The target is an HPt domain-containing protein from Desulfomicrobium, possibly a single domain of it: MILRDGISPKKEYDVENSLERRVLDHLCRVYGLGLEEVRELYAIGRDTVGGTLGSLEEAQAREDWAGMADAAHMLKGTLFNMGLQELGEAARNLEMAAKEARTAEARRLHAELGLQLKEFRVPAAGA

The starting design is a minibinder of 87 residues: MPAFVLFLVVARYVIENLDEEDKKYYYLKLRDLLRKSHEKVKKEKDPEKRRKLFEEYVEELRELVVEAFGDPEIFEKLYREFKENYQ

The two are predicted to dock like this:
Amino acid sequence: MILRDGISPKKEYDVENSLERRVLDHLCRVYGLGLEEVRELYAIGRDTVGGTLGSLEEAQAREDWAGMADAAHMLKGTLFNMGLQELGEAARNLEMAAKEARTAEARRLHAELGLQLKEFRVPAAGA
Amino acid sequence: MPAFVLFLVVARYVIENLDEEDKKYYYLKLRDLLRKSHEKVKKEKDPEKRRKLFEEYVEELRELVVEAFGDPEIFEKLYREFKENYQ
């Protein structure tokens, strides 16, 4: 069913069906903000998530499980406040695995969460 | 960055509790404060200095809320809510 969505302007199309759209909708509804205001807030939130994902990677590389739990905790709160409920729950699960020294599970959960949050990991432009 | 979540808590209160002229004025000041904090934190890798930058943001935000509402207890209440729900 390629004609349902088409294949051209994927940048505009991805924004319409991405985590970005979900966050923008959440911010507009819950906080009563205009679209221009929420786009700037989204950009800051995106940077915040991206930075926290970097902290998770560093903590895992050092086998610093307490640091991983701290980063996951911050990610959890950030994702909930951006309206990404299921991803916030995933960060909670990662936090708990790290705190409880379930290291194989923590590595797996981190990998899964990283894939789900891929859009936040790489700054598209301006990088 | 905890400043982003704290900003959202405070901005919601401002939007809900000030008249149209005042909320536009204070929302813009809140946004500028968040942007400034974000740019500083983005450039800083030392965890201790990042924590200090957040503490500076909290103090600047407290002063702005006191200016907007005239009641220092309002910010303390919002900051407690932030800590309970985010931390």

The site on the target is mostly helical. It offers nonpolar surface at Tyr31, Leu33, Leu41, Ile44, Met74 and Met82, acidic groups at Glu37, Glu40 and Asp47, and polar groups at His73, Thr78 and Asn81. The binder meets it with its first two helices and both ends of its chain.

Every structure and outcome here is computed by a model that predicts structures, and binding was never measured. Each candidate makes one replacement in the parent sequence, meaning the best binder design up to that point.

What happens with Phe7Lys, in the binder's first helix?

Prediction: The candidate is predicted to bind far more weakly. In the parent sequence, Phe7 rests against target Leu41, whereas with lysine the model cannot place the binder reliably. A likely reason is the cost of pressing a charged group, which prefers water, against a nonpolar side chain.

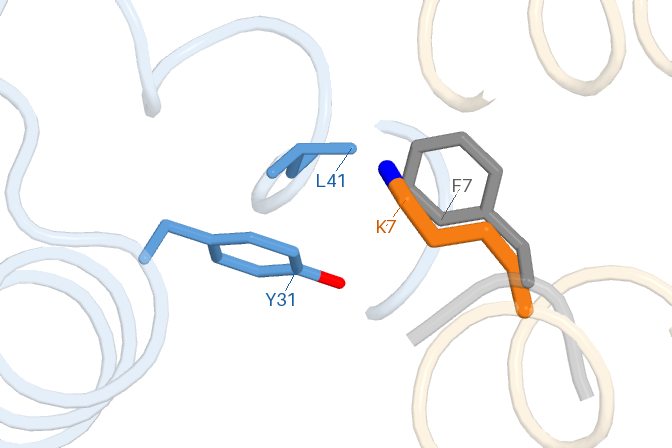
Phe7Lys is shown with the old side chain in gray, the new one in orange, and target Tyr31 and Leu41 in blue. The close-ups each come from a single predicted structure, whose polar contacts are dashed; a bond that most other predictions lack is treated as absent in the text.

How does Phe7His fare at the same position?

Prediction: Computed binding is about unchanged, and Phe7 stays. Histidine only grazes target Leu41. Elsewhere, binder Lys24 gains a salt bridge to target Glu37, while binder Ile15 and Tyr27 lose contact with target Leu33 and Glu37, respectively. A mostly neutral ring seems acceptable here where lysine is not.

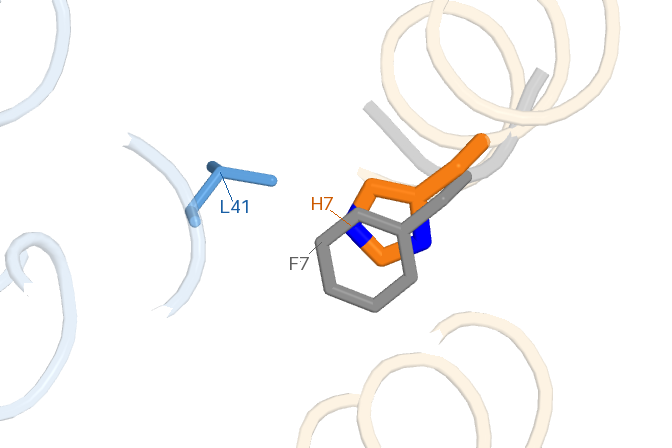
Phe7His is shown beside target Leu41.

What is the effect of Arg35Ser, in the binder's second helix?

Prediction: The candidate comes out level in the prediction and is not kept. Arginine's salt bridge to target Glu40 gives way to a hydrogen bond from serine, and binder Lys24 picks up a salt bridge to target Glu37. These polar contacts may make up for the lost charge pair.

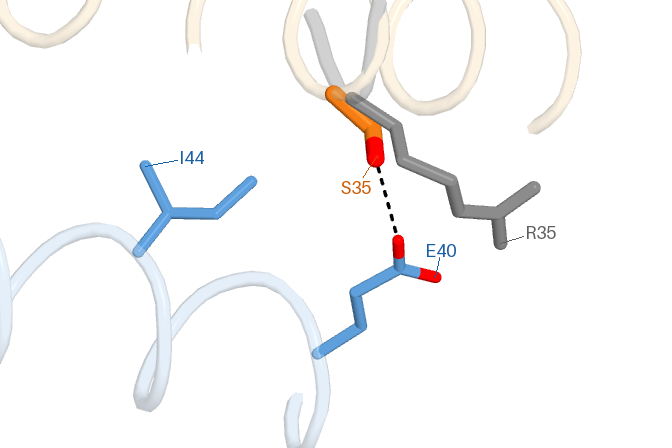
Arg35Ser appears with target Glu40 and Ile44.

What does Phe4Val do near the start of the first helix?

Prediction: Computed binding goes down sharply. Binder Phe4 lies among target Leu41, Ile44, Gly45, Thr78 and Met82, and the valine candidate has no dependable docking arrangement. Glycine's lack of a side chain leaves room for a ring, and valine is probably too short to fill that space.

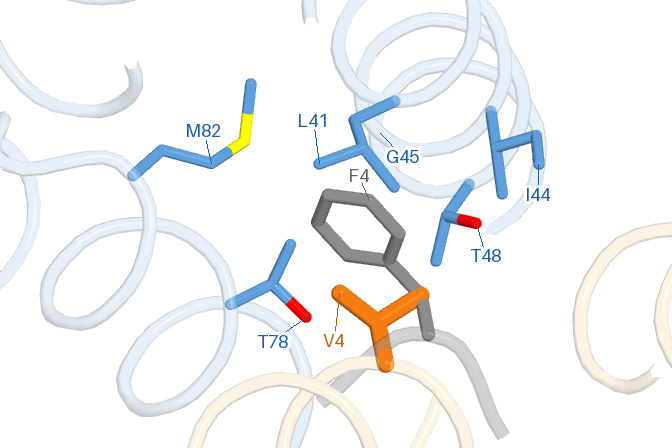
Phe4Val is drawn among target Leu41, Ile44, Gly45, Thr48, Thr78 and Met82.

Does Gln87Asn, at the binder's C terminus, make a difference?

Prediction: It is expected neither to help nor to hurt, so Gln87 remains. The shorter residue keeps the backbone hydrogen bond to target His73, packs against that residue and adds a backbone bond to target Lys76. Binder Leu8 and Ala11 gain contacts with target Tyr31, while binder Tyr27 leaves target Glu37. Extra contacts need not mean tighter predicted binding.

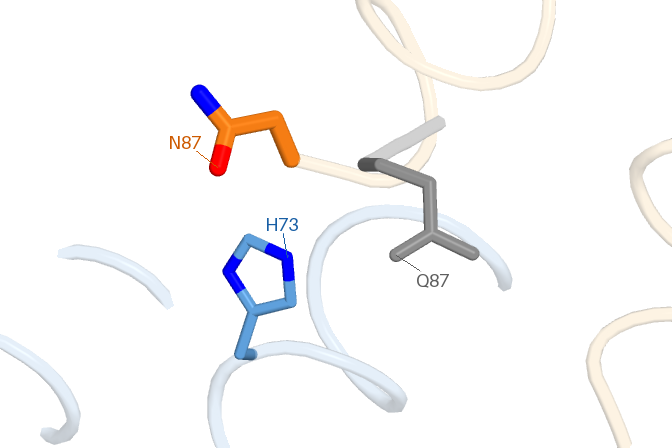
Gln87Asn is shown next to target His73.

How does His38Trp, in the second helix, compare with the parent sequence?

Prediction: The two are predicted to bind about equally, and His38 is retained. Both rings touch target Ile44 and hydrogen bond to target Asp47, which may explain the tie, although tryptophan packs against target Ala43 in place of Asp47. Binder Leu8 and Ala11 gain contacts with target Tyr31, and binder Ile15 and Tyr27 lose those with target Leu33 and Glu37.

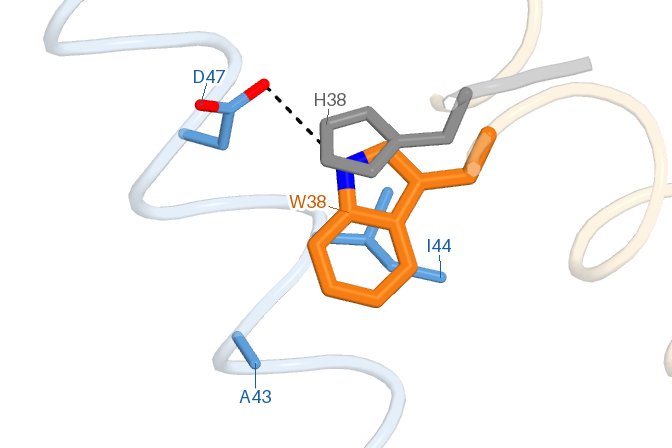
His38Trp appears with target Ala43, Ile44 and Asp47.

What follows from Phe4Tyr, which adds a hydroxyl to the ring?

Prediction: The replacement is computed to be unfavorable. Tyrosine keeps all of phenylalanine's packing partners and adds a hydrogen bond to the backbone of target Leu41, while binder Tyr27 loses touch with target Glu37. The new bond may not repay the cost of taking a hydroxyl out of water and fitting it into a largely nonpolar pocket.

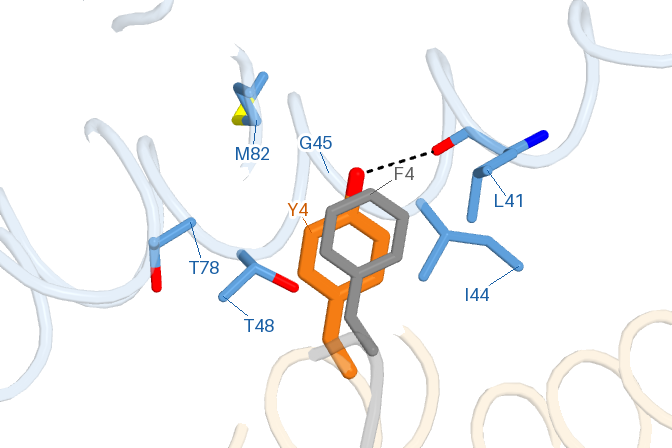
Phe4Tyr is shown with target Leu41, Ile44, Gly45, Thr48, Thr78 and Met82.

What about a flexible amide there, with Phe4Gln?

Prediction: This candidate comes out far behind in the prediction. The model finds no convincing complex, so glutamine's contacts cannot be read. Glutamine is longer than valine, but it is polar and lacks the broad face that phenylalanine presents to target Leu41, Ile44 and Met82, which suggests that reach alone is insufficient.

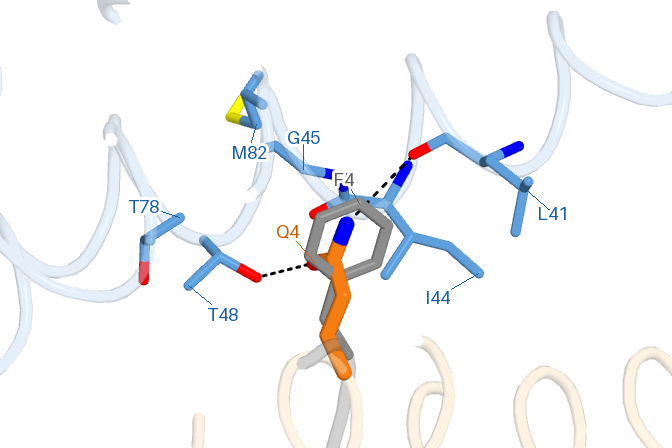
Phe4Gln appears among target Leu41, Ile44, Gly45, Thr48, Thr78 and Met82.

How does the same position respond to Phe4Asp?

Prediction: The candidate is predicted to bind much more weakly, and Phe4 stays. The ring's packing is given up, and the binder's placement becomes uncertain. Aspartate is both short and charged, so it would presumably leave the pocket underfilled while burying a carboxylate.

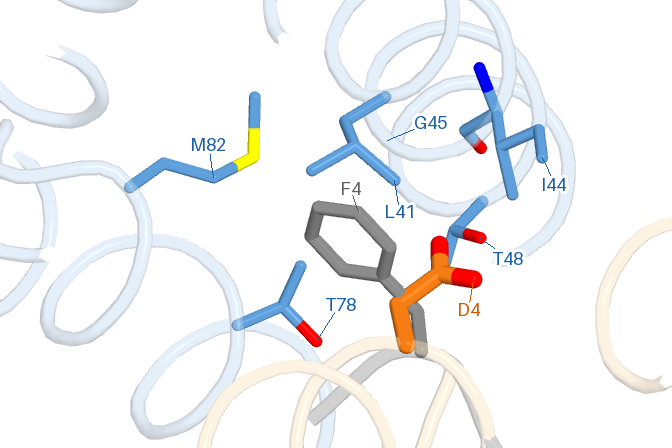
Phe4Asp is laid onto the parent sequence's pose, with target Leu41, Ile44, Gly45, Thr48, Thr78 and Met82.

What is the result of Leu34Lys, in the second helix?

Prediction: Computed binding falls steeply. Binder Leu34 sits against target Ile44, a pairing of two aliphatic side chains, and with lysine no trustworthy arrangement emerges. The acidic target residues Glu40 and Asp47 might seem to invite a positive charge, but this spot appears to need a nonpolar partner.

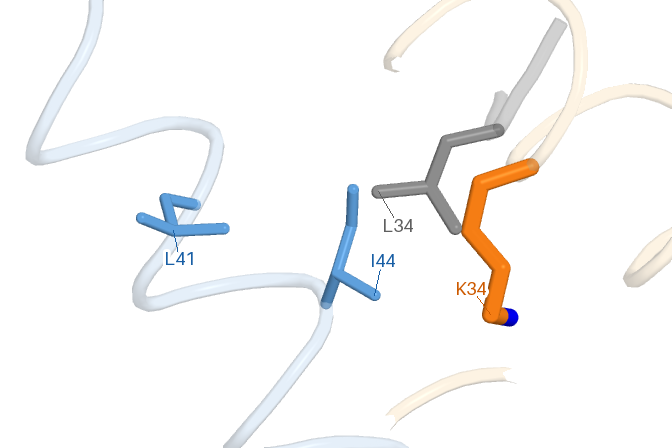
Leu34Lys is drawn with target Leu41 and Ile44.

And how does Leu34Trp fare?

Prediction: It is expected to hurt badly, leaving Leu34 in place. Leucine's contact with target Ile44 again gives way to a complex that the model cannot settle. Tryptophan is hydrophobic but much bulkier, so its result alongside lysine's suggests that this position selects for size and shape as well as polarity.

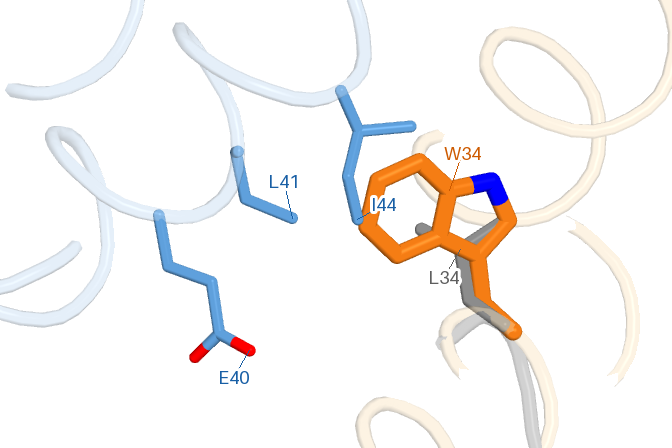
Leu34Trp is overlaid on the parent sequence's pose, with target Glu40, Leu41 and Ile44.

What does Ala11Leu do in the first helix?

Prediction: The candidate is predicted to bind more tightly and becomes the parent sequence. Alanine has no consistent contact with the target, whereas leucine reaches target Tyr31. Binder Arg12 loses its contact with that tyrosine, and binder Ile15 its contact with target Leu33. Nonpolar packing against the aromatic ring seems to outweigh those losses.

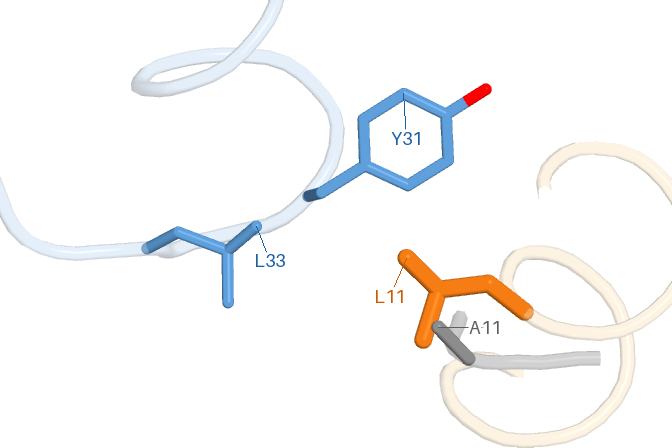
Ala11Leu is shown with target Tyr31 and Leu33.

With Leu11 in the binder, what is the effect of Tyr27Asn in the second helix?

Prediction: Computed binding holds about steady, and the replacement is not carried forward. Tyrosine lies against target Leu33 and Glu37, while asparagine only brushes Leu33. That so much contact can go at no evident cost suggests that this tyrosine contributes little on balance.

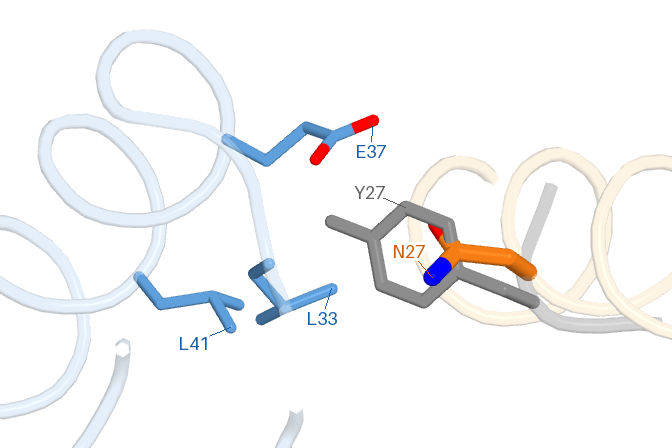
Tyr27Asn appears with target Leu33, Glu37 and Leu41.

What happens when Lys83Glu reverses a charge in the binder's fourth helix?

Prediction: The candidate comes out behind in the prediction, so Lys83 is kept. Neither lysine nor glutamate makes a lasting contact with the target, and the contacts therefore do not explain the result.

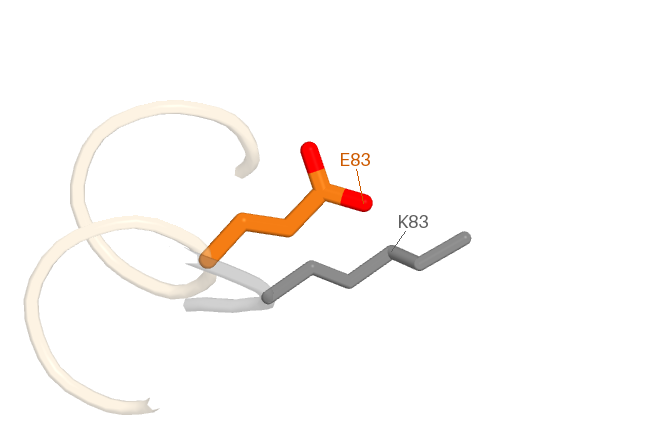
Lys83Glu is shown with no target residue near enough to draw.

How does Pro2Asn fare in the binder's N-terminal loop?

Prediction: Computed binding goes up greatly, and this candidate is the new parent sequence. Proline makes only glancing contact with target Met74, while asparagine packs against it and hydrogen bonds to target Thr78. Binder Val5 also gains contact with target Asn81, and binder Tyr86 loses contact with target Met74. The gain plausibly comes from giving the threonine a polar partner, which proline's side chain cannot be, though a freer backbone may also contribute.

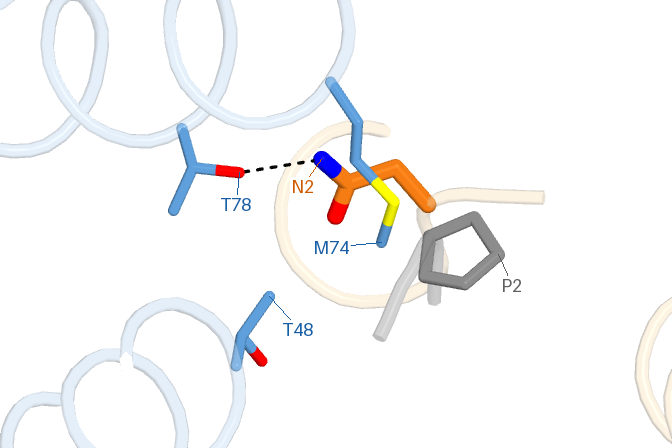
Pro2Asn is drawn with target Thr48, Met74 and Thr78.

In a binder carrying Asn2 and Leu11, what does Tyr27Arg do?

Prediction: It is computed to be roughly neutral and is not adopted. In this parent sequence, Tyr27 touches target Leu33, Glu37 and Leu41 and hydrogen bonds to the Glu37 backbone. Arginine keeps the Leu33 contact and forms a salt bridge with Glu37, apparently an even trade for what the tyrosine provides.

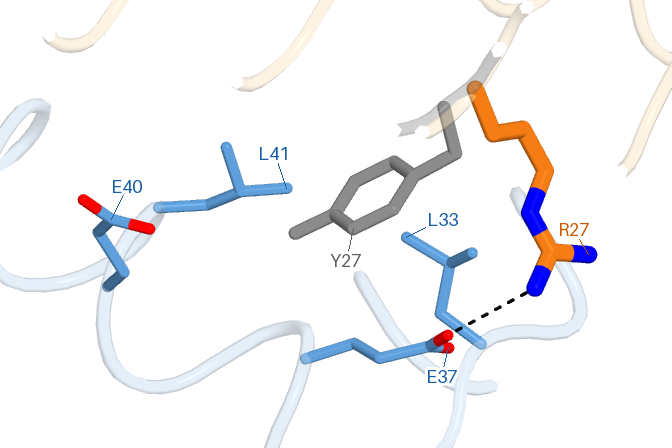
Tyr27Arg is shown with target Leu33, Glu37, Glu40 and Leu41.

What about Tyr27Phe, which removes the hydroxyl?

Prediction: The candidate comes out ahead in the prediction and takes over as the parent sequence. Phenylalanine gives up the hydrogen bond but still packs against target Leu33, Glu37 and Leu41, and binder Phe4 gains contact with target Leu41. Perhaps the cost of accommodating the hydroxyl offsets the benefit of tyrosine's ring. That would also fit asparagine and arginine merely matching tyrosine.

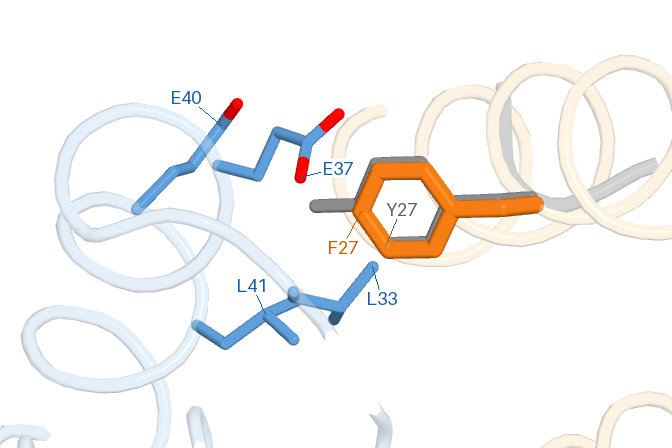
Tyr27Phe appears with target Leu33, Glu37, Glu40 and Leu41.

What is the effect of Lys23Arg, in the second helix?

Prediction: Predicted binding is essentially the same, and Lys23 remains. Neither side chain engages the target consistently, and the replacement preserves the positive charge, so the interface probably sees little difference.

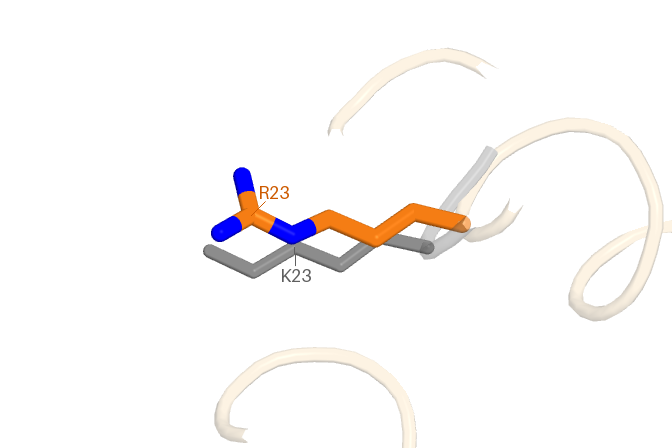
Lys23Arg is shown alone, as no target residue lies close enough to include.

How does Tyr86Phe fare in the fourth helix?

Prediction: It ties with the parent sequence in the prediction and is not kept. Tyrosine lies against target Gly77, whereas phenylalanine only skims target His73. Neither the hydroxyl nor the glycine contact appears to be essential.

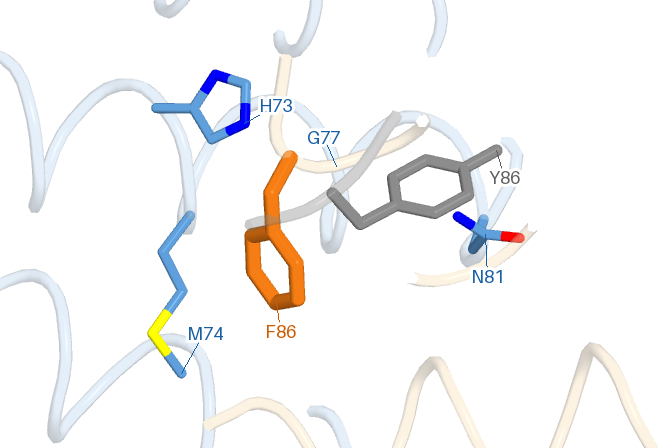
Tyr86Phe is drawn with target His73, Met74, Gly77 and Asn81.

The best design overall combines Pro2Asn, Ala11Leu and Tyr27Phe. Its interface is modelled with confidence, and it is predicted to bind far more tightly than the starting design. Its sequence is: MNAFVLFLVVLRYVIENLDEEDKKYYFLKLRDLLRKSHEKVKKEKDPEKRRKLFEEYVEELRELVVEAFGDPEIFEKLYREFKENYQ

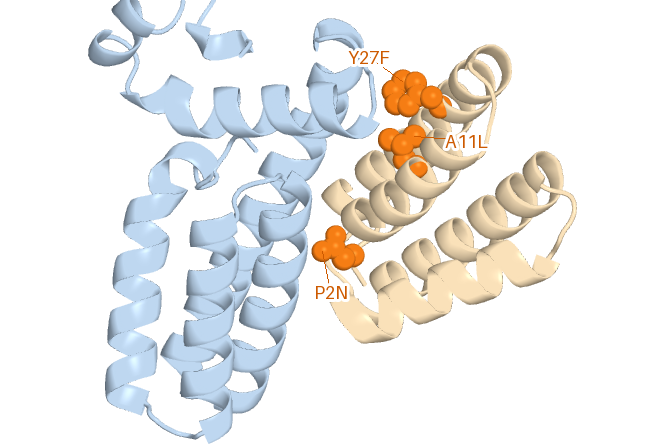
The whole complex is shown with the target in pale blue, the binder in pale orange, and the side chains changed by Pro2Asn, Ala11Leu and Tyr27Phe as orange spheres.

Against this target, the predictions favor a closely fitted nonpolar center. Binder position 4 does best with phenylalanine, set among target Leu41, Ile44, Gly45, Thr78 and Met82. Position 34 favors leucine against target Ile44, and position 7 accepts a phenylalanine or histidine ring beside target Leu41.

Around that center, they favor asparagine at binder position 2 to hydrogen bond with target Thr78, leucine at 11 to reach target Tyr31, and phenylalanine at 27 to cover target Leu33, Glu37 and Leu41. Binder positions 23, 35, 38, 86 and 87 each tolerate the one alternative tried, with polar contacts to target Glu40, Asp47 and His73 preserved at 35, 38 and 87.

The predictions disfavor a smaller, polar or charged side chain at binder position 4, where even an added hydroxyl is costly. They also argue against lysine at 7 or 34, tryptophan at 34 and, for reasons the contacts do not reveal, glutamate at 83.